# Mutating a nanobody against a DUF3052 protein

The target is a DUF3052 domain-containing protein from Actinomycetes.

Target sequence: MAQQRTNPAAELGIEPGHVVQELGYRDDSGQELRDGIESIIGGKLLDEEFRGVPDIILLWHQTGNGDLTTAVLFATGSLADDGRIWLLTPKAGQAGYVDPVDIDDAARTTGLTRRDSIPVGKDWTGTPLAFPGDGEQ

Starting nanobody, numbered sequentially: QVQLQESGGGLVQAGGSLRLSCAASGITSRKPLMAWYRQTPGKQRERIAIIRNDGRVDYVDSVKGRFTISRDDAKNTMYLQMNSLIPEDTAVYYCNLVAMIGGEIQEFWGRGTQVTVSS

The two are predicted to dock like this:
């Protein structure tokens, strides 16, 4: 049986039909990931003007571009209860790198759980944040 | 520009009630994220209640069941109904608003209102 290529964006748990909103994207090196996500969901990423309830929020953030905890808090304001934030930050050694301790602090302060970060494309790290399940702290 | 004005604070006996209001002006964003924070001397400011853009609310455990956050979108006003107050609720209470303005996430604070609960 032939192995099928895996779309790297699929590792973000993004599925066809998901409502995906994007916040904080600058015109930089993230376009390949954005194209891959749009290919999976079959449509365009929703921008900051979207007023509904996304399943997934792509939150692009770099040190120096405002307060991380405030940005994460804002993302929780419209996110579906079973949705998730993919926090996208520059890889170590790049301008705007975000220390994982600061990500842990932001998650704790906003009441979100954090799972392991993954590489996303060549320049970015993705960190998933979500509301805790029932009975979790 | 966005401005937030708290009112309704004051001195109240333990077991009593207060209702705080936060009037927002200069808002062009519909249904921003809004929250109540409080701060006691020597401690960090704490978010105690939040109301999301779709009306869903959350509270920290210490106020759950005693405090109720609500919002009147027509008046751009948020409320905090505080019942069964205890001396540990004594703090300066701040209104907080977070909105996307000009492509940037911005945070706004009121100047705070004092709540004092006597034993």
């Amino acid at each position: 049986m032939a192995q099928q290529r895996t779309n790297p964006a699929a590792e973000l748990g993004i599925e066809p039909g998901h409502v995906v909103q994007e916040l904080g994207y600058r015109d930089d090196s993230g376009q390949e990931l954005r194209d891959g996500i749009e290919s999976i969901i079959g449509g365009k990423l929703l921008d900051e003007e979207f007023r509904g309830v996304p399943d997934i929020i792509l939150l692009w953030h770099q040190t120096g571009n405002g307060d991380l905890t405030t940005a994460v808090l804002f993302a929780t304001g419209s996110l579906a209860d079973d949705g998730r934030i993919w926090l996208l930050t520059p890889k170590a050694g790049q301008a705007g790198y975000v220390d994982p301790v600061d990500i842990d602090d932001a998650a704790r302060t906003t009441g979100l759980t954090r799972r392991d970060s993954i590489p996303v494309g060549k320049d970015w790290t993705g960190t998933p944040l979500a509301f805790p399940g029932d009975g979790e702290q | 520009q966005v401005q937030l004005q708290e009112s309704g604070g004051g001195l109240v006996q333990a077991g009593g009630s207060l209702r705080l209001s936060c009037a927002a002006s200069g808002i062009t964003s519909r249904k921003p994220l809004m929250a109540w924070y409080r701060q006691t001397p020597g401690k960090q400011r704490e978010r105690i209640a939040i109301i999301r853009n779709d009306g869903r609310v959350d509270y920290v455990d210490s106020v759950k069941g005693r405090f109720t956050i609500s919002r009147d979108d027509a008046k751009n006003t948020m409320y905090l109904q505080m019942n069964s107050l205890i001396p540990e609720d004594t703090a300066v209470y701040y209104c907080n608003l977070v909105a996307m303005i000009g492509g940037e996430i911005q945070e706004f604070w009121g100047r705070g209102t004092q709540v004092t609960v006597s034993s």

All structures and binding effects described here are computed predictions, not measurements.

## Variant 1

Problem: Does mutating binder arginine 52 to lysine and arginine 56 to glycine make a weaker or stronger partner?

Solution: Weaker, the prediction says. In the baseline (the best design so far), both CDR2 arginines form salt bridges with target Asp81. The variant cannot be placed reliably, so its contacts are unknown.

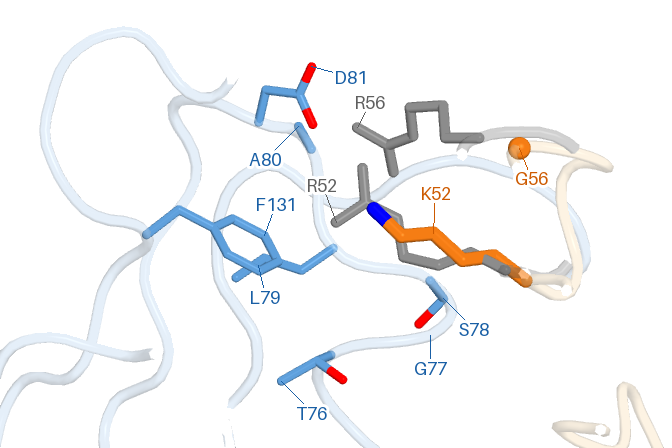
Arginine 52 to lysine and arginine 56 to glycine (old gray, new orange), with target Gly77, Leu79, Asp81 and Phe131 in blue. These views use one predicted model apiece and draw its polar contacts as dashes; some don't hold up in repeat predictions, and the text doesn't count them.

## Variant 2

Problem: Would arginine 56 to tyrosine with isoleucine 105 to tyrosine leave binding unaffected?

Solution: No, predicted binding drops sharply. Binder Arg56 originally pairs with target Asp81, while Ile105 in CDR3 rests against the target's helical Thr70, Ala71 and Phe74. Lost charge or added bulk could be responsible, but no dependable pose emerges.

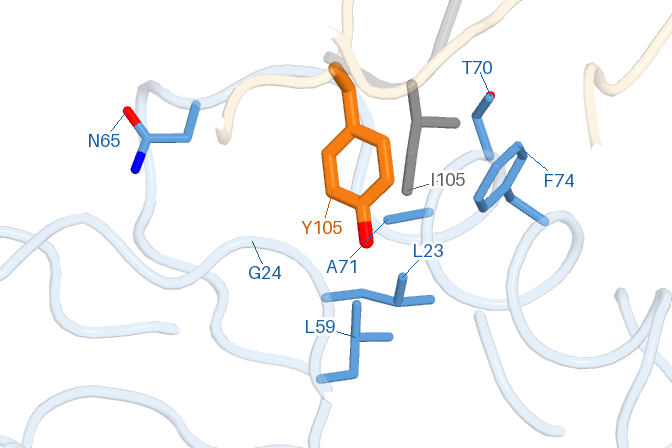
Isoleucine 105 to tyrosine, near target Thr70, Ala71 and Phe74.

## Variant 3

Problem: Arginine 30 to serine plus lysine 31 to asparagine: good idea or bad idea?

Solution: Good idea; predicted affinity rises, and this becomes the baseline. Arg30 in CDR1 lies against target Arg51, another positive charge. Ser30 only grazes that residue, and Asn31 adds faint contact with target Phe50 and Phe74. Relief of repulsion is plausible, though neither mutation is tested alone.

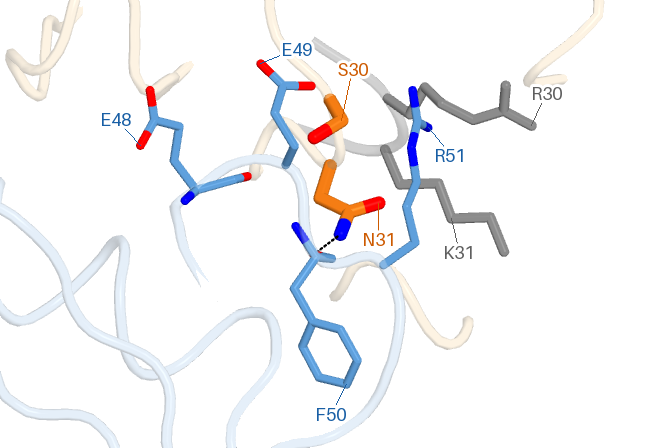
Arginine 30 to serine and lysine 31 to asparagine near target Phe50 and Arg51, with the old binder overlaid on the new pose.

## Variant 4

Problem: Does valine 98 to phenylalanine with glutamate 107 to leucine weaken or strengthen binding?

Solution: It is predicted to weaken it greatly. In CDR3, Val98 nestles against target Thr70 and Phe74, and Glu107 skims Thr70. A ring may not fit there, but the variant's placement is too uncertain to tell.

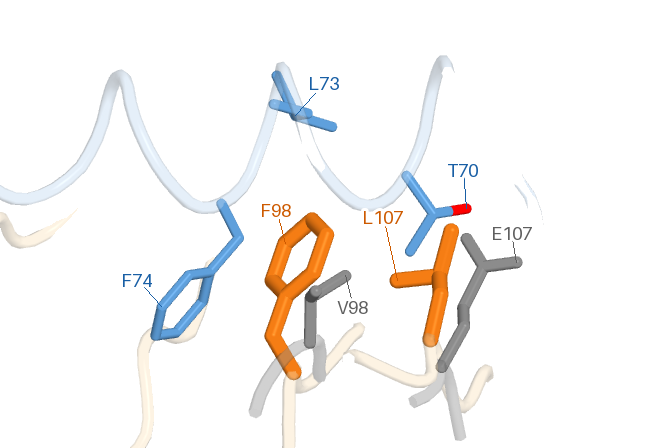
Valine 98 to phenylalanine and glutamate 107 to leucine, near target Thr70, Leu73 and Phe74.

## Variant 5

Problem: Is it true that glycine 103 to arginine leaves binding unaffected?

Solution: Yes, predicted binding is essentially unchanged, and the baseline stays. Gly103 in CDR3 scarcely reaches the target. Arginine adds a salt bridge to target Glu48 and a hydrogen bond to the Tyr25 backbone. The cost of ordering and desolvating it may cancel those gains.

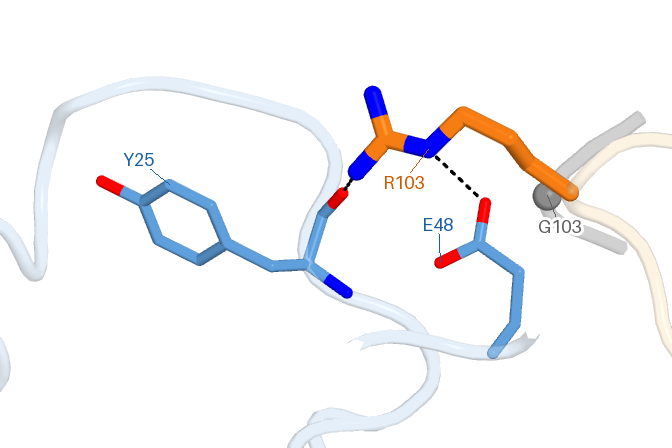
Glycine 103 to arginine, near target Tyr25 and Glu48.

## Variant 6

Problem: Methionine 34 to leucine plus valine 57 to lysine: good or bad for binding?

Solution: Good; computed affinity rises, and both mutations are kept. Neither position contacts the target steadily, before or after. Binder Leu33 gains packing against target Gly77, suggesting an indirect effect, but the contacts do not really explain the gain.

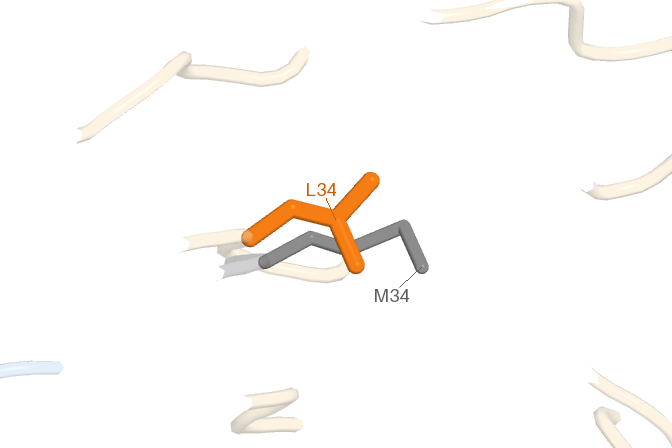
Methionine 34 to leucine, with no target residue close enough to draw.

## Variant 7

Problem: Does arginine 52 to glutamine with arginine 56 to lysine make a weaker or stronger partner?

Solution: Much weaker, as modelled. Lys56 keeps a salt bridge to target Asp81 but loses hydrogen bonds to the target backbone at Ser78 and Leu79. Gln52 bonds to the backbone of target Thr76 but gives up Leu79, Asp81 and Phe131. Arginine's broad guanidinium group probably serves more partners than either replacement can.

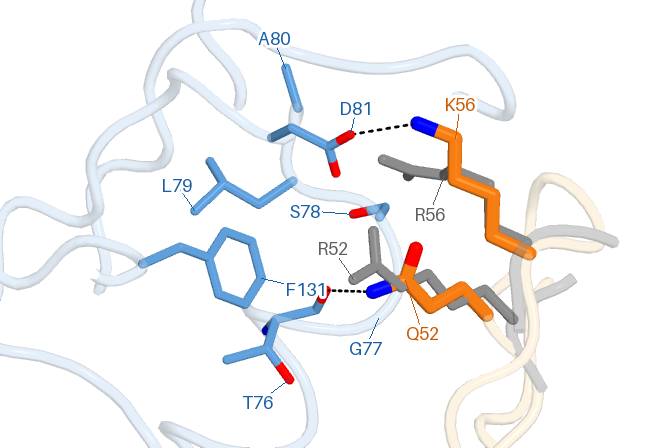
Arginine 52 to glutamine and arginine 56 to lysine, near target Thr76, Leu79, Asp81 and Phe131.

## Variant 8

Problem: Would leucine 33 to methionine leave binding unaffected?

Solution: No, predicted binding falls steeply. Leu33 in CDR1 sits against target Leu73 and Gly77. Methionine keeps both and adds Phe74, while binder Arg56 loses its hydrogen bond to target Ser78. These changes hardly explain so large a drop; leucine's branched shape may suit the helix better.

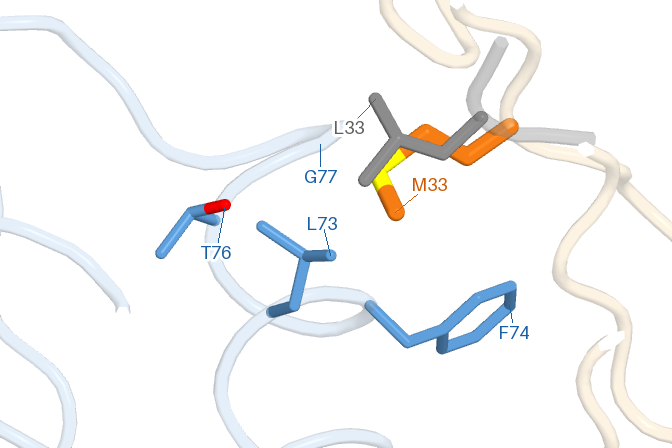
Leucine 33 to methionine, near target Leu73, Phe74 and Gly77.

## Variant 9

Problem: Leucine 33 to valine plus asparagine 53 to serine: good idea or bad idea?

Solution: Bad idea; modelled binding drops. Binder position 33 trades target Leu73 and Gly77 for Phe74. Ser53 in CDR2 hydrogen-bonds to target Gly77, which asparagine only brushes. The lost leucine packing may outweigh those bonds, although the two effects cannot be separated.

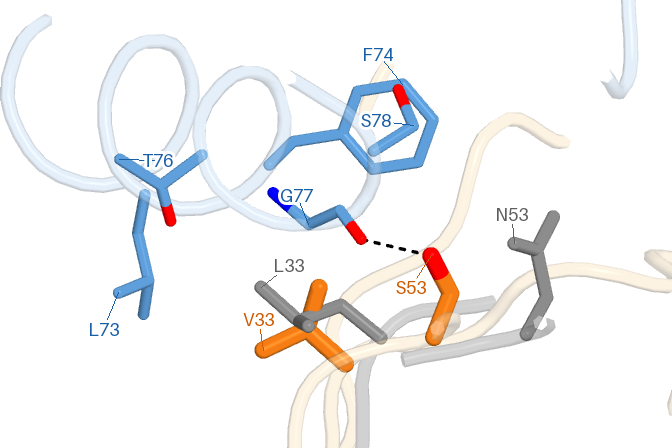
Leucine 33 to valine and asparagine 53 to serine, near target Leu73, Phe74 and Gly77.

## Variant 10

Problem: Is the aspartate 54 to threonine variant a weaker or stronger partner?

Solution: Stronger, by prediction, and it becomes the baseline. Asp54 in CDR2 hardly meets target Val53, whereas threonine packs against Val53 and Ser78. A neutral, methyl-bearing side chain probably suits that partly nonpolar spot. Among other shifts, binder Arg52 exchanges its salt bridge with target Asp81 for hydrogen bonds to Thr76.

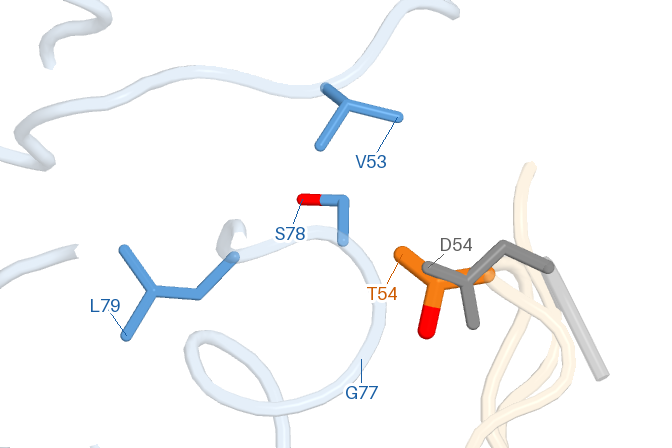
Aspartate 54 to threonine near target Val53 and Ser78, with the old binder overlaid on the new pose.

## Variant 11

Problem: Is binding unaffected by asparagine 31 to glutamine with arginine 56 to isoleucine?

Solution: No, it is expected to drop. Gln31 turns a light touch on target Arg51 into packing and a hydrogen bond to its backbone. Ile56, however, loses the salt bridge to target Asp81 and the packing against Phe131, which likely matters more.

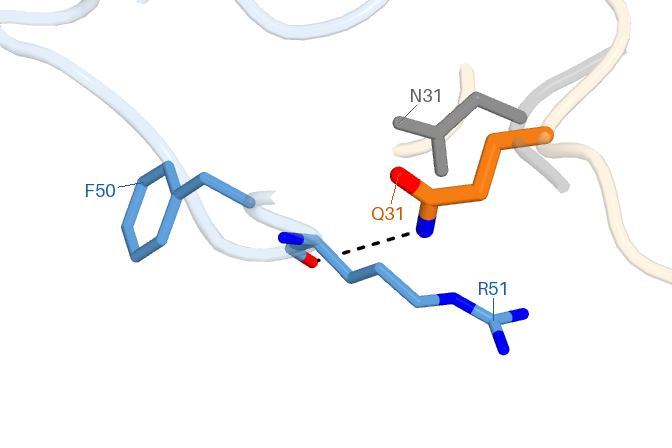
Asparagine 31 to glutamine, near target Phe50 and Arg51.

## Variant 12

Problem: Isoleucine 50 to leucine plus isoleucine 105 to methionine: good or bad for binding?

Solution: Bad; predicted affinity falls. Position 50 in CDR2 loosens against target Leu73, and Met105 keeps target Ala71 and Phe74 but loses Thr70. Both replacements are hydrophobic, so shape seems to matter at one or both sites.

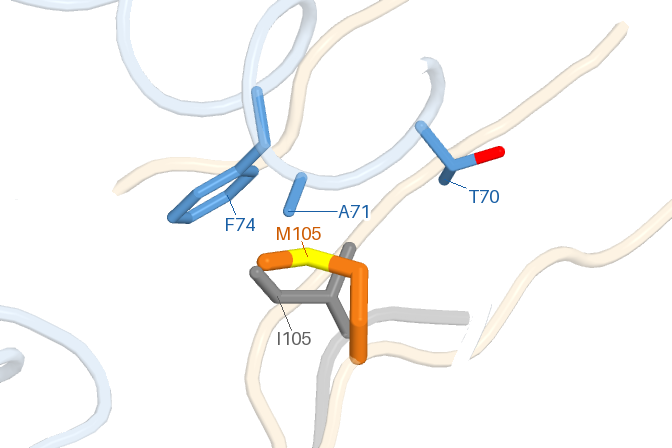
Isoleucine 105 to methionine, near target Thr70, Ala71 and Phe74.

## Variant 13

Problem: Does arginine 52 to phenylalanine make a weaker or stronger partner?

Solution: Weaker, as computed. The ring preserves packing against target Thr76, Gly77 and Phe131 but cannot make arginine's hydrogen bonds to Thr76. Binder Glu104 also loses its salt bridge to target Arg26. Packing alone appears insufficient at position 52.

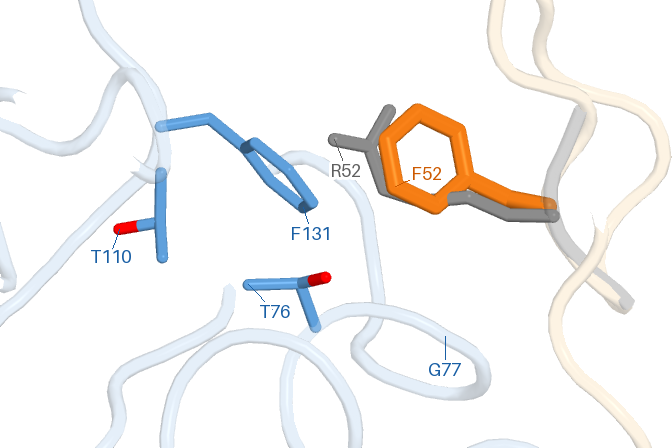
Arginine 52 to phenylalanine, near target Thr76, Gly77 and Phe131.

## Variant 14

Problem: Would leucine 33 to serine with glycine 103 to aspartate leave binding unaffected?

Solution: No, modelled binding drops sharply. Small, polar Ser33 only skims target Leu73, where leucine packs. Asp103, like glycine, makes little contact. Lost hydrophobic packing is a likely cause, though aspartate may contribute.

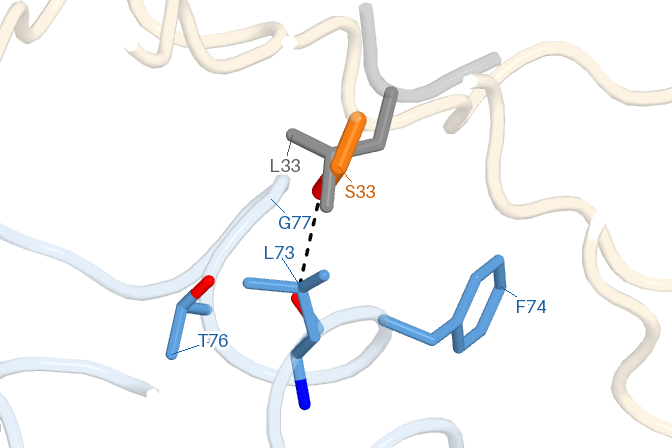
Leucine 33 to serine, near target Leu73, Phe74 and Gly77.

## Variant 15

Problem: Arginine 52 to tyrosine plus asparagine 53 to serine: good idea or bad idea?

Solution: Bad idea; predicted binding is far weaker. Like phenylalanine, Tyr52 keeps the packing but loses the hydrogen bonds to target Thr76. Ser53 adds a bond to the backbone of target Gly77, apparently without compensating. The contacts leave the size of the drop unexplained.

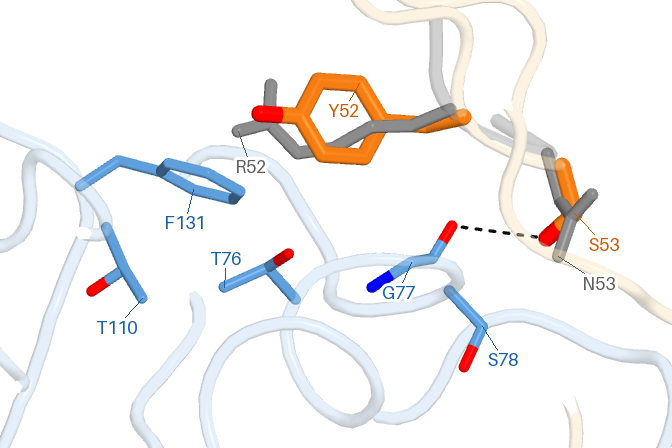
Arginine 52 to tyrosine and asparagine 53 to serine, near target Thr76, Gly77 and Phe131.

## What this target wants

Variant 10 is the best design, with predicted binding far stronger than at the start. It carries arginine 30 to serine, lysine 31 to asparagine, methionine 34 to leucine, aspartate 54 to threonine and valine 57 to lysine.

Final sequence: QVQLQESGGGLVQAGGSLRLSCAASGITSSNPLLAWYRQTPGKQRERIAIIRNTGRKDYVDSVKGRFTISRDDAKNTMYLQMNSLIPEDTAVYYCNLVAMIGGEIQEFWGRGTQVTVSS

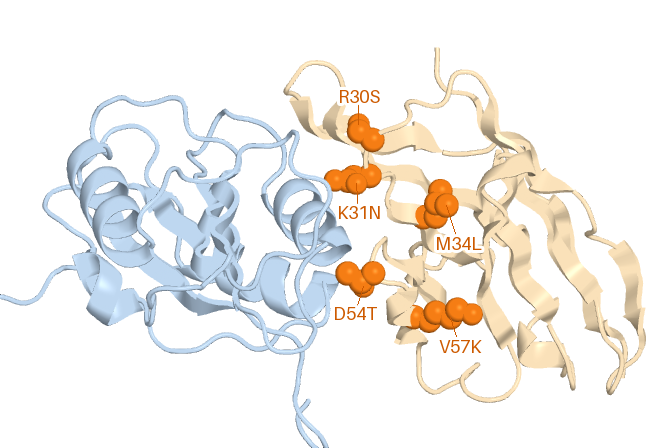
The final complex, with the target pale blue, the binder pale orange and the mutated side chains as orange spheres.

The predictions favor branched aliphatic side chains against the target helix bearing Thr70, Leu73 and Phe74. Binder Leu33, Ile50, Val98 and Ile105 supply them, with Met100 alongside. The evidence is clearest for Leu33, where even methionine is costly.

In CDR2, they favor Arg52 for hydrogen bonding and packing around target Thr76, Arg56 for pairing with target Asp81, and neutral Thr54 against target Val53 and Ser78. Binder Leu34 and Lys57 help as a pair without steady contact.

They argue against replacing those arginines, reshaping the side chains on the helix and, probably, placing positive charge beside target Arg51. Extra contacts alone do not ensure stronger predicted binding.